The target is a toxin from Entotheonella.

Target sequence (possibly a single domain): MRLDYSYDDQKGAELRQRRNVGFEDVVRVFFKTHYWELRNDNPEQYLAIGELDDHFWSIVYEEWEDELGELLWLITFWPSTPREVERYYKYVYGE

Starting nanobody, numbered sequentially along the chain: QVQLQESGGGLVQAGGSLRLSCAASGTISSRDPMGWYRQAPGKQREWVAGIFSDGRTAYADFVKGRFTISRDNAKNTVFLQMNSLKPEDTAVYYCNRVRLGPSDPDLPWGKGTQVTVSS

Predicted starting complex, target first:
């Protein structure tokens, strides 16, 4: 499966200014073990939760399809809440 | 049948360099996203570096510019150039295809290649 990503440039700039990290930083979660779930069904959106250097990030994304395969369209992200971190640990460690 | 073969490890002094290679079989496409991972004794395997389908690269924070992932699509081979090696880089290094979603099949890990950095 293709692992490429994109995002709205204005949203990316806004988040980088506000959070001091951007989509290009948090997308690294997808190379590691991470939790994911269907967040919404119309449009179909997913939530990923993963760990980077002792910080947890929650990322909302869509899967877009083109002639080359699938593309992750990144919508937004935030520092994971304690409940979201609990979902990650439950999935990864089987609690 | 082995789908991944890691090579290029060895014993090196601190501050030295090594270049690891990962030869992928035909069931792993040159368009598949690939990652390098490492496992030290008594620790869990951890992500080191990754390369996206479009060639963009990403690294774990501990790399701090010392390693470079690259790919030769014609040879279906992924590389990890490791510079300024430290004793804490001692581990077995593995490559694998990145699994994006639950419908992607897991691939078994290769045997890895040992990197040992002496102080």
């Amino acid at each position: 499966m293709r692992l490429d990503y994109s995002y709205d440039d204005q949203k990316g700039a806004e988040l980088r200014q506000r959070r001091n990290v951007g989509f290009e930083d948090v997308v690294r979660v997808f190379f590691k073990t991470h939790y994911w779930e269907l967040r919404n069904d119309n449009p179909e959106q997913y939530l990923a939760i993963g760990e980077l250097d002792d910080h947890f990030w929650s990322i909302v994304y869509e899967e877009w399809e083109d002639e080359l395969g699938e593309l992750l369209w990144l919508i937004t992200f935030w520092p994971s809440t304690p409940r979201e971190v609990e979902r990650y640990y439950k999935y990864v460690y089987g609690e | 049948q082995v789908q991944l073969q890691e090579s290029g490890g060895g014993l090196v002094q601190a501050g030295g360099s090594l270049r690891l290679s990962c030869a992928a079989s035909g069931t792993i496409s040159s368009r598949d996203p690939m990652g390098w991972y490492r496992q030290a004794p008594g620790k869990q395997r951890e992500w080191v570096a990754g390369i996206f389908s479009d060639g963009r690269t990403a690294y774990a924070d501990f790399v701090k510019g010392r390693f470079t992932i690259s790919r030769d699509n014609a040879k279906n081979t992924v590389f990890l150039q490791m510079n300024s090696l430290k004793p804490e880089d001692t581990a077995v290094y593995y490559c694998n295809r990145v699994r994006l979603g639950p419908s992607d099949p897991d691939l078994p890990w290769g045997k890895g290649t040992q990197v040992t950095v002496s102080s």

All structures and binding outcomes here were predicted by computation, and none came from an assay.

The first variant, F52V in CDR2, was predicted to destabilize the complex severely. The binder's Phe52 had rested against target Tyr5, Val27 and Phe31, and with valine there the nanobody could not be placed reliably. A short side chain probably could not reach across that hydrophobic patch. The starting design remained the parent sequence.

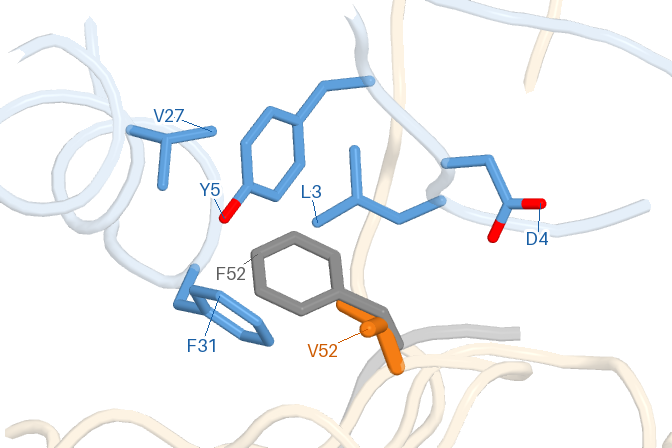
F52V, with the old side chain in gray, the new one in orange, and target residues including Tyr5, Val27 and Phe31 in blue. The close-ups each come from a single predicted structure, whose polar contacts are dashed; the text follows the consensus of the predictions, so the two can differ.

P102H, in CDR3, was predicted to boost binding. Proline had touched only target Trp36. Histidine kept that contact, reached Tyr46, and hydrogen-bonded to Glu63 through both backbone and side chain. A ring that is also polar seemed well suited to aromatic residues beside a carboxylate, although contacts near the target's N-terminus shifted too. This variant became the parent sequence.

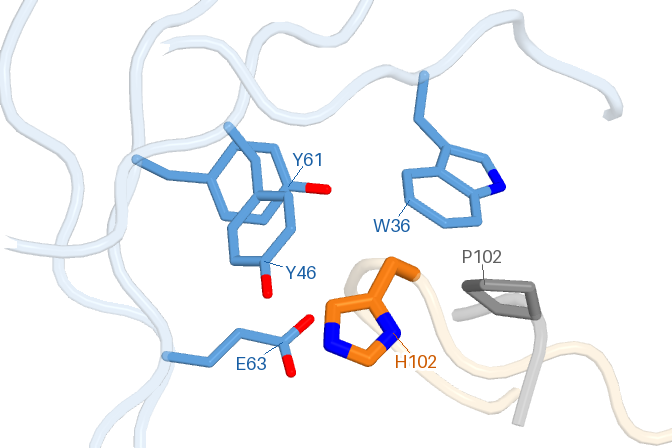
P102H near target Trp36, Tyr46 and Glu63, with the old binder superimposed on the new pose.

With D54W in CDR2, the nanobody was much less likely to bind, by the model. Aspartate had lain against target Met1 and Leu3, whereas tryptophan met Arg2, Asp4 and Leu68. Binder Ser53 lost a hydrogen bond to target Asp4, and binder Leu100 lost contact with the same residue. The bulky ring may have disturbed the fit along the target's N-terminal strand, and it was not kept.

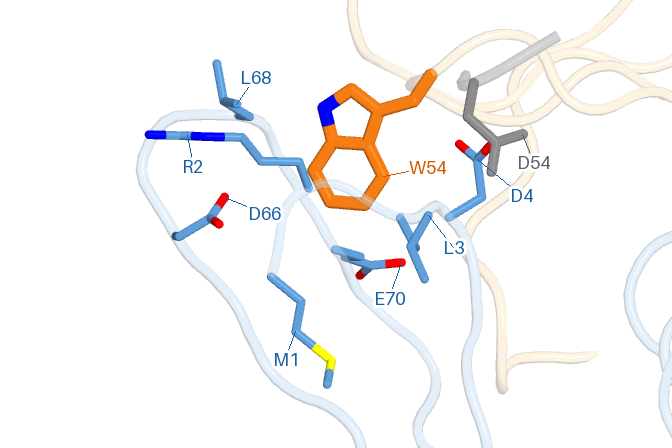
D54W among target Met1, Arg2, Leu3, Asp4 and Leu68.

A58M, also in CDR2, was computed to be strongly unfavorable. Alanine had touched target Arg28, and methionine extended to Val27 and Phe31 on the same helix. However, binder Arg56 lost its hydrogen bond to the backbone of target Tyr5. The longer side chain plausibly crowded this spot, gaining contact at a neighbor's expense.

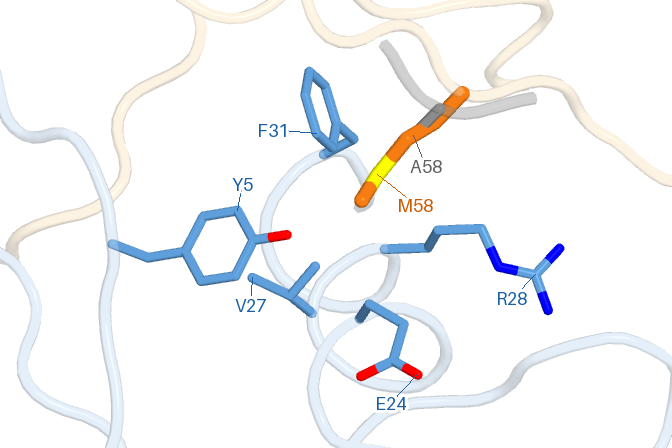
A58M beside target Tyr5, Val27, Arg28 and Phe31.

R56I/L100A, spanning CDR2 and CDR3, was predicted to diminish binding sharply. Binder Arg56 had hydrogen-bonded to both the backbone and side chain of target Tyr5, while isoleucine, whose side chain cannot form such bonds, only leaned on target Arg28. Alanine at 100 kept leucine's contact with target Leu72 but not with Asp4. The framework's Tyr37 also lost its bond to the backbone of target Phe31. Either substitution could have been responsible, and both were discarded.

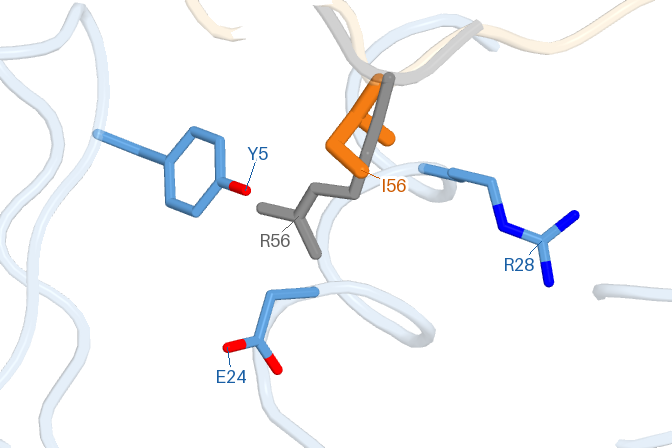
R56I near target Tyr5, Glu24 and Arg28, with the old binder superimposed on the new pose.

F52Y/D54Y/L100W made binding far less likely in the model. Trp100 reached much more of the target than leucine had, adding Tyr5, Val27, Phe30 and Phe31. Meanwhile, binder Tyr52 lacked phenylalanine's contact with target Val27, Tyr54 traded target Met1 and Leu3 for Arg2, and Arg56 lost its bond to the target's Tyr5 backbone. Enlarging three side chains together may have overfilled the interface.

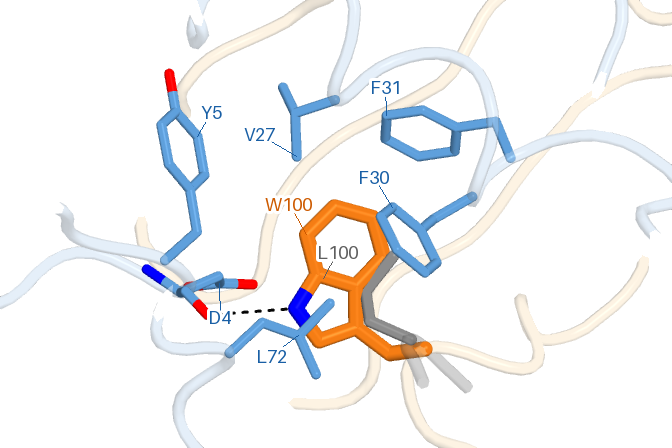
L100W with target Asp4, Tyr5, Val27, Phe30, Phe31 and Leu72.

A large destabilization was predicted for P33I/S53P, which gave no trustworthy bound arrangement. Pro33 in CDR1 had only grazed target Asp4, but Ser53 in CDR2 had hydrogen-bonded to it through backbone and side chain. Proline has neither an amide hydrogen nor a hydroxyl, which offered a likely explanation, though the isoleucine could also have contributed.

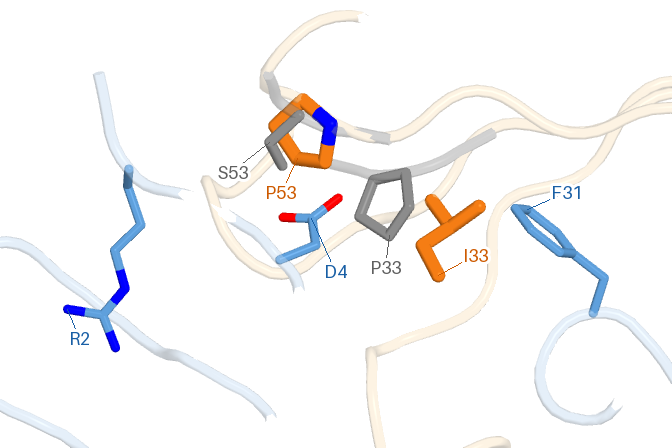
P33I/S53P placed on the earlier design's pose, with target Arg2, Asp4 and Phe31.

S53K left predicted binding essentially unchanged. Lysine gave up serine's side-chain hydrogen bond to target Asp4 but kept the backbone one. Binder Asp54 gained bonds to that same residue, while binder His102 lost its backbone bond to target Glu63. The serine hydroxyl therefore seemed dispensable in this setting. The parent sequence kept Ser53.

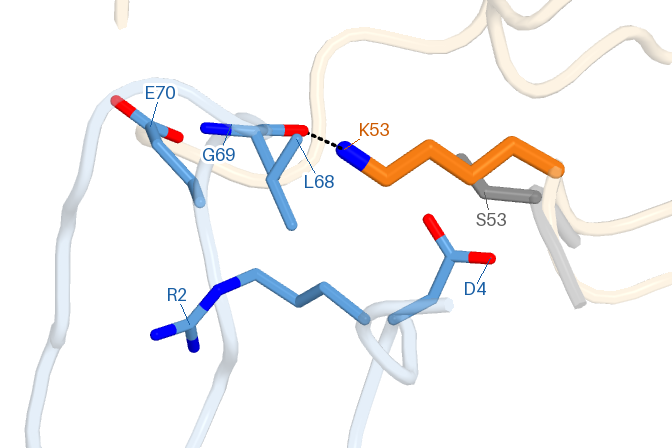
S53K near target Arg2, Asp4 and Glu70.

P33A/R56N was computed to be highly unfavorable. Ala33 gained a backbone hydrogen bond to target Asp4. Asn56 bonded to target Tyr5, Arg28 and the Glu24 backbone, but did not reproduce arginine's packing against Tyr5 or its bond to that residue's backbone. Framework Tyr37 and Trp47 also lost their contacts with target Phe31 and Arg28, respectively. The new polar contacts apparently did not make up for the old ones.

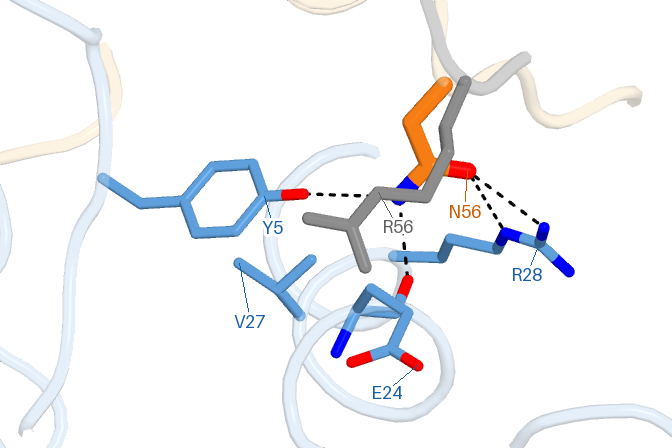
R56N near target Tyr5, Glu24 and Arg28, with the old binder superimposed on the new pose.

For Y59V/L100I, the model predicted greatly diminished binding. Position 59 in CDR2 kept its backbone hydrogen bond to target Arg28, while Ile100 touched target Leu3 in place of Asp4 and Leu72. Binder Pro33 and Ser53 picked up contacts with Leu3 as Phe52 and Asp54 lost some along the same stretch of the target. These exchanges did not clearly explain so large a drop.

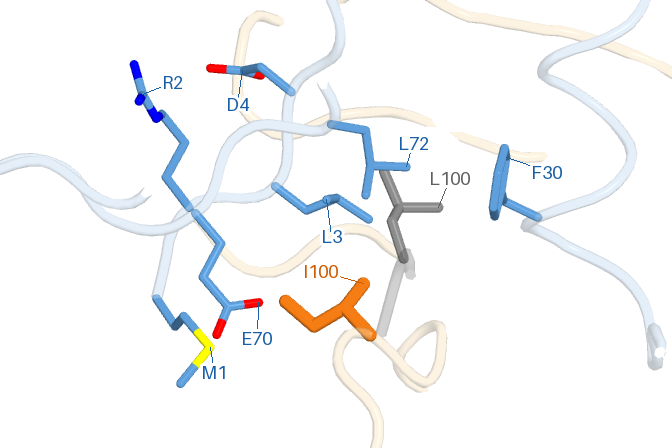
L100I among target Leu3, Asp4, Phe30 and Leu72.

R31S/F52W/A58V was predicted to stabilize the complex. Trp52 retained phenylalanine's contacts with target Asp4, Tyr5, Val27 and Phe31, and added Leu3, Phe30 and Leu72. In CDR1, Ser31 hydrogen-bonded to the backbone of target Met1, whereas arginine had merely brushed Arg2. Val58 reached target Phe31 as well as Arg28, and binder Ser53 paired backbone to backbone with target Leu3. Fuller coverage of the hydrophobic patch by the indole was an appealing explanation, but no variant isolated it. All three substitutions entered the parent sequence.

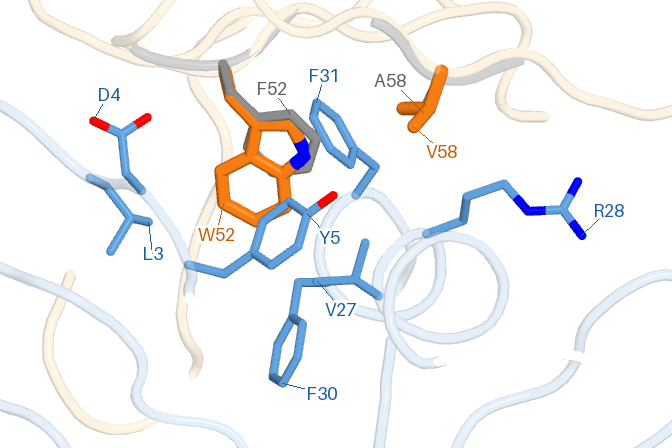
F52W/A58V with target Leu3, Tyr5, Val27, Arg28, Phe30 and Phe31.

R56L made the nanobody far less likely to bind, by the model. Arginine had still been hydrogen-bonded to and resting against target Tyr5, and with leucine no convincing complex emerged. As a lone substitution, this was the clearest evidence that the position depended on arginine's reach and hydrogen-bond donors, in line with the earlier isoleucine and asparagine variants.

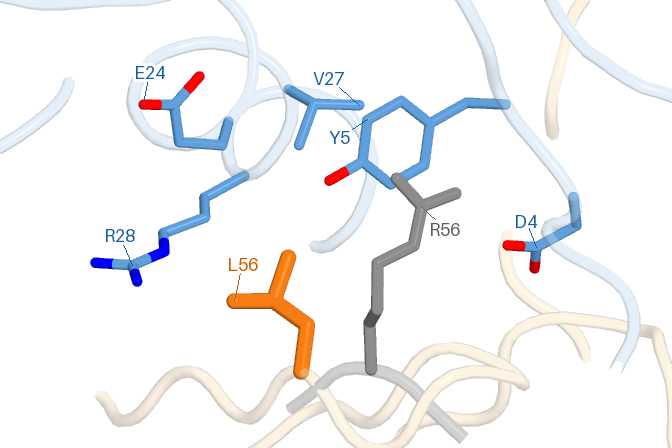
R56L beside target Asp4, Tyr5, Glu24 and Arg28.

D54M was computed to be unfavorable. Methionine removed the close approach of like charges between binder Asp54 and target Asp4, kept the backbone bond there, and touched target Arg2. Binder Arg56, however, formed a salt bridge with Asp4 and lost its bond to the side chain of target Tyr5, while binder Ser53 lost its backbone bond to Asp4. Relieving an apparent repulsion may thus have upset a more useful network, and aspartate stayed.

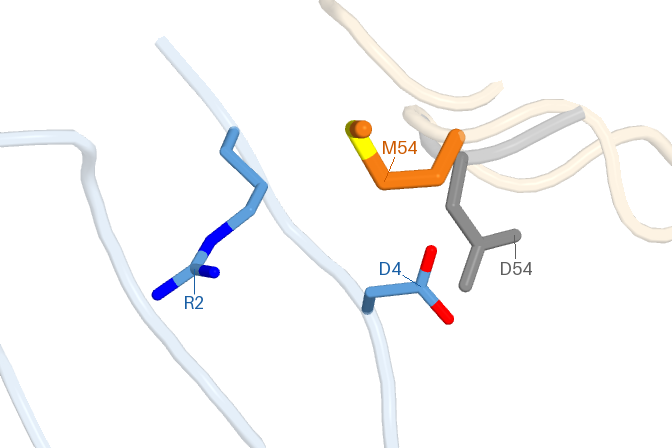
D54M next to target Arg2 and Asp4.

A boost in binding was predicted for P33A/V58A, which became the parent sequence. Like proline, Ala33 touched target Leu3. Returning to alanine at 58 kept the contact with target Arg28 and gave up Phe31. Elsewhere, binder Val98 gained target Leu3, and Trp52 lost target Phe30. These small shifts did not readily explain the gain, though smaller side chains may have let the surfaces settle together. P33A had earlier fared badly alongside R56N, a reminder that a combined result says little about each part.

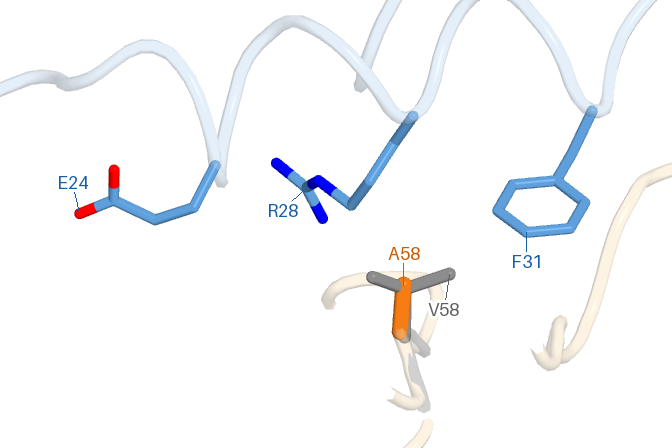
V58A beside target Glu24, Arg28 and Phe31.

V98D, in CDR3, was predicted to destabilize the complex drastically. Valine had sat against target Leu3 and Phe31, and the aspartate variant could not be positioned with confidence. Burying a carboxylate against those nonpolar side chains would probably strip away its water without supplying a polar partner.

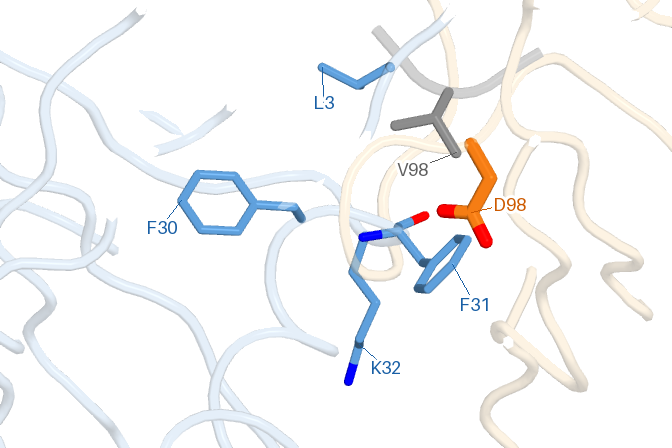
V98D placed on the earlier design's pose, with target Leu3, Phe30, Phe31 and Lys32.

S53K/A58K was computed to be very unfavorable, with no dependable binding mode. Binder Ser53 had hydrogen-bonded along target Arg2, Leu3 and Asp4, and Ala58 had touched target Arg28. Since S53K alone had been neutral in an earlier parent sequence, suspicion fell mainly on Lys58, which would put a long, positive side chain beside that arginine. Neither substitution was kept.

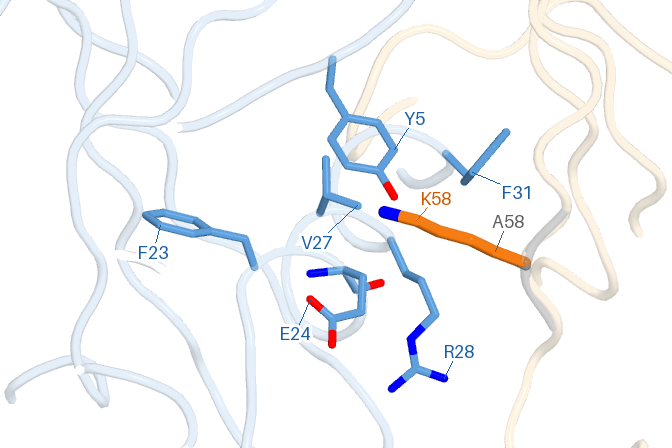
A58K placed on the earlier design's pose, with target Glu24, Val27, Arg28 and Phe31.

The best design overall carried R31S/P33A/F52W/P102H. By the model, it was far more likely to bind than the starting nanobody, and its interface was predicted with confidence.

Final sequence: QVQLQESGGGLVQAGGSLRLSCAASGTISSSDAMGWYRQAPGKQREWVAGIWSDGRTAYADFVKGRFTISRDNAKNTVFLQMNSLKPEDTAVYYCNRVRLGHSDPDLPWGKGTQVTVSS

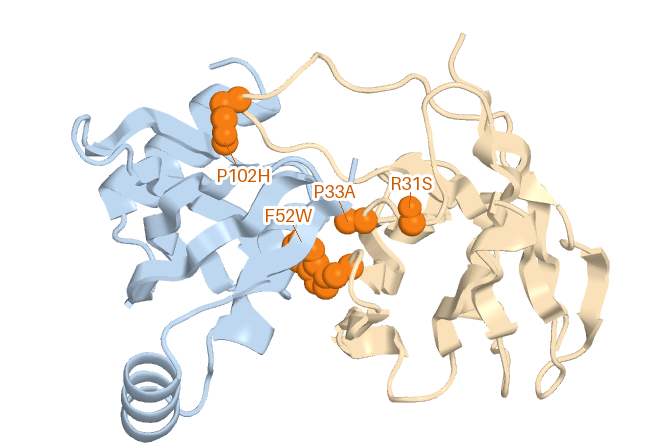
The whole final complex, with the target in pale blue, the binder in pale orange, and side chains that differ from the start as orange spheres.

Taken together, the predictions favored a hydrophobic center with well-placed hydrogen bonds around it. At the center, the binder did best with a large aromatic at 52, tryptophan in the best design, and nonpolar Val98 and Leu100, together covering target Leu3, Tyr5, Val27, Phe30, Phe31 and Leu72. Around them, the model preferred Arg56 bonded to target Tyr5, the backbones of Ser53 and Asp54 lying along the target's N-terminal strand, and His102 against target Trp36, Tyr46 and Glu63. Framework Tyr37, Trp47 and Asp61 held the target helix around Arg28 and Phe31, but were never varied.

Small side chains were favored at binder position 58 and, on evidence from combinations only, at 31 and 33. The predictions argued against shrinking 52, replacing Arg56, putting a bulky hydrophobic residue at 54, placing a long side chain at 58, or burying a charge at 98. Extra contact was generally a poor trade when it cost the binder its hydrogen bonds to target Tyr5.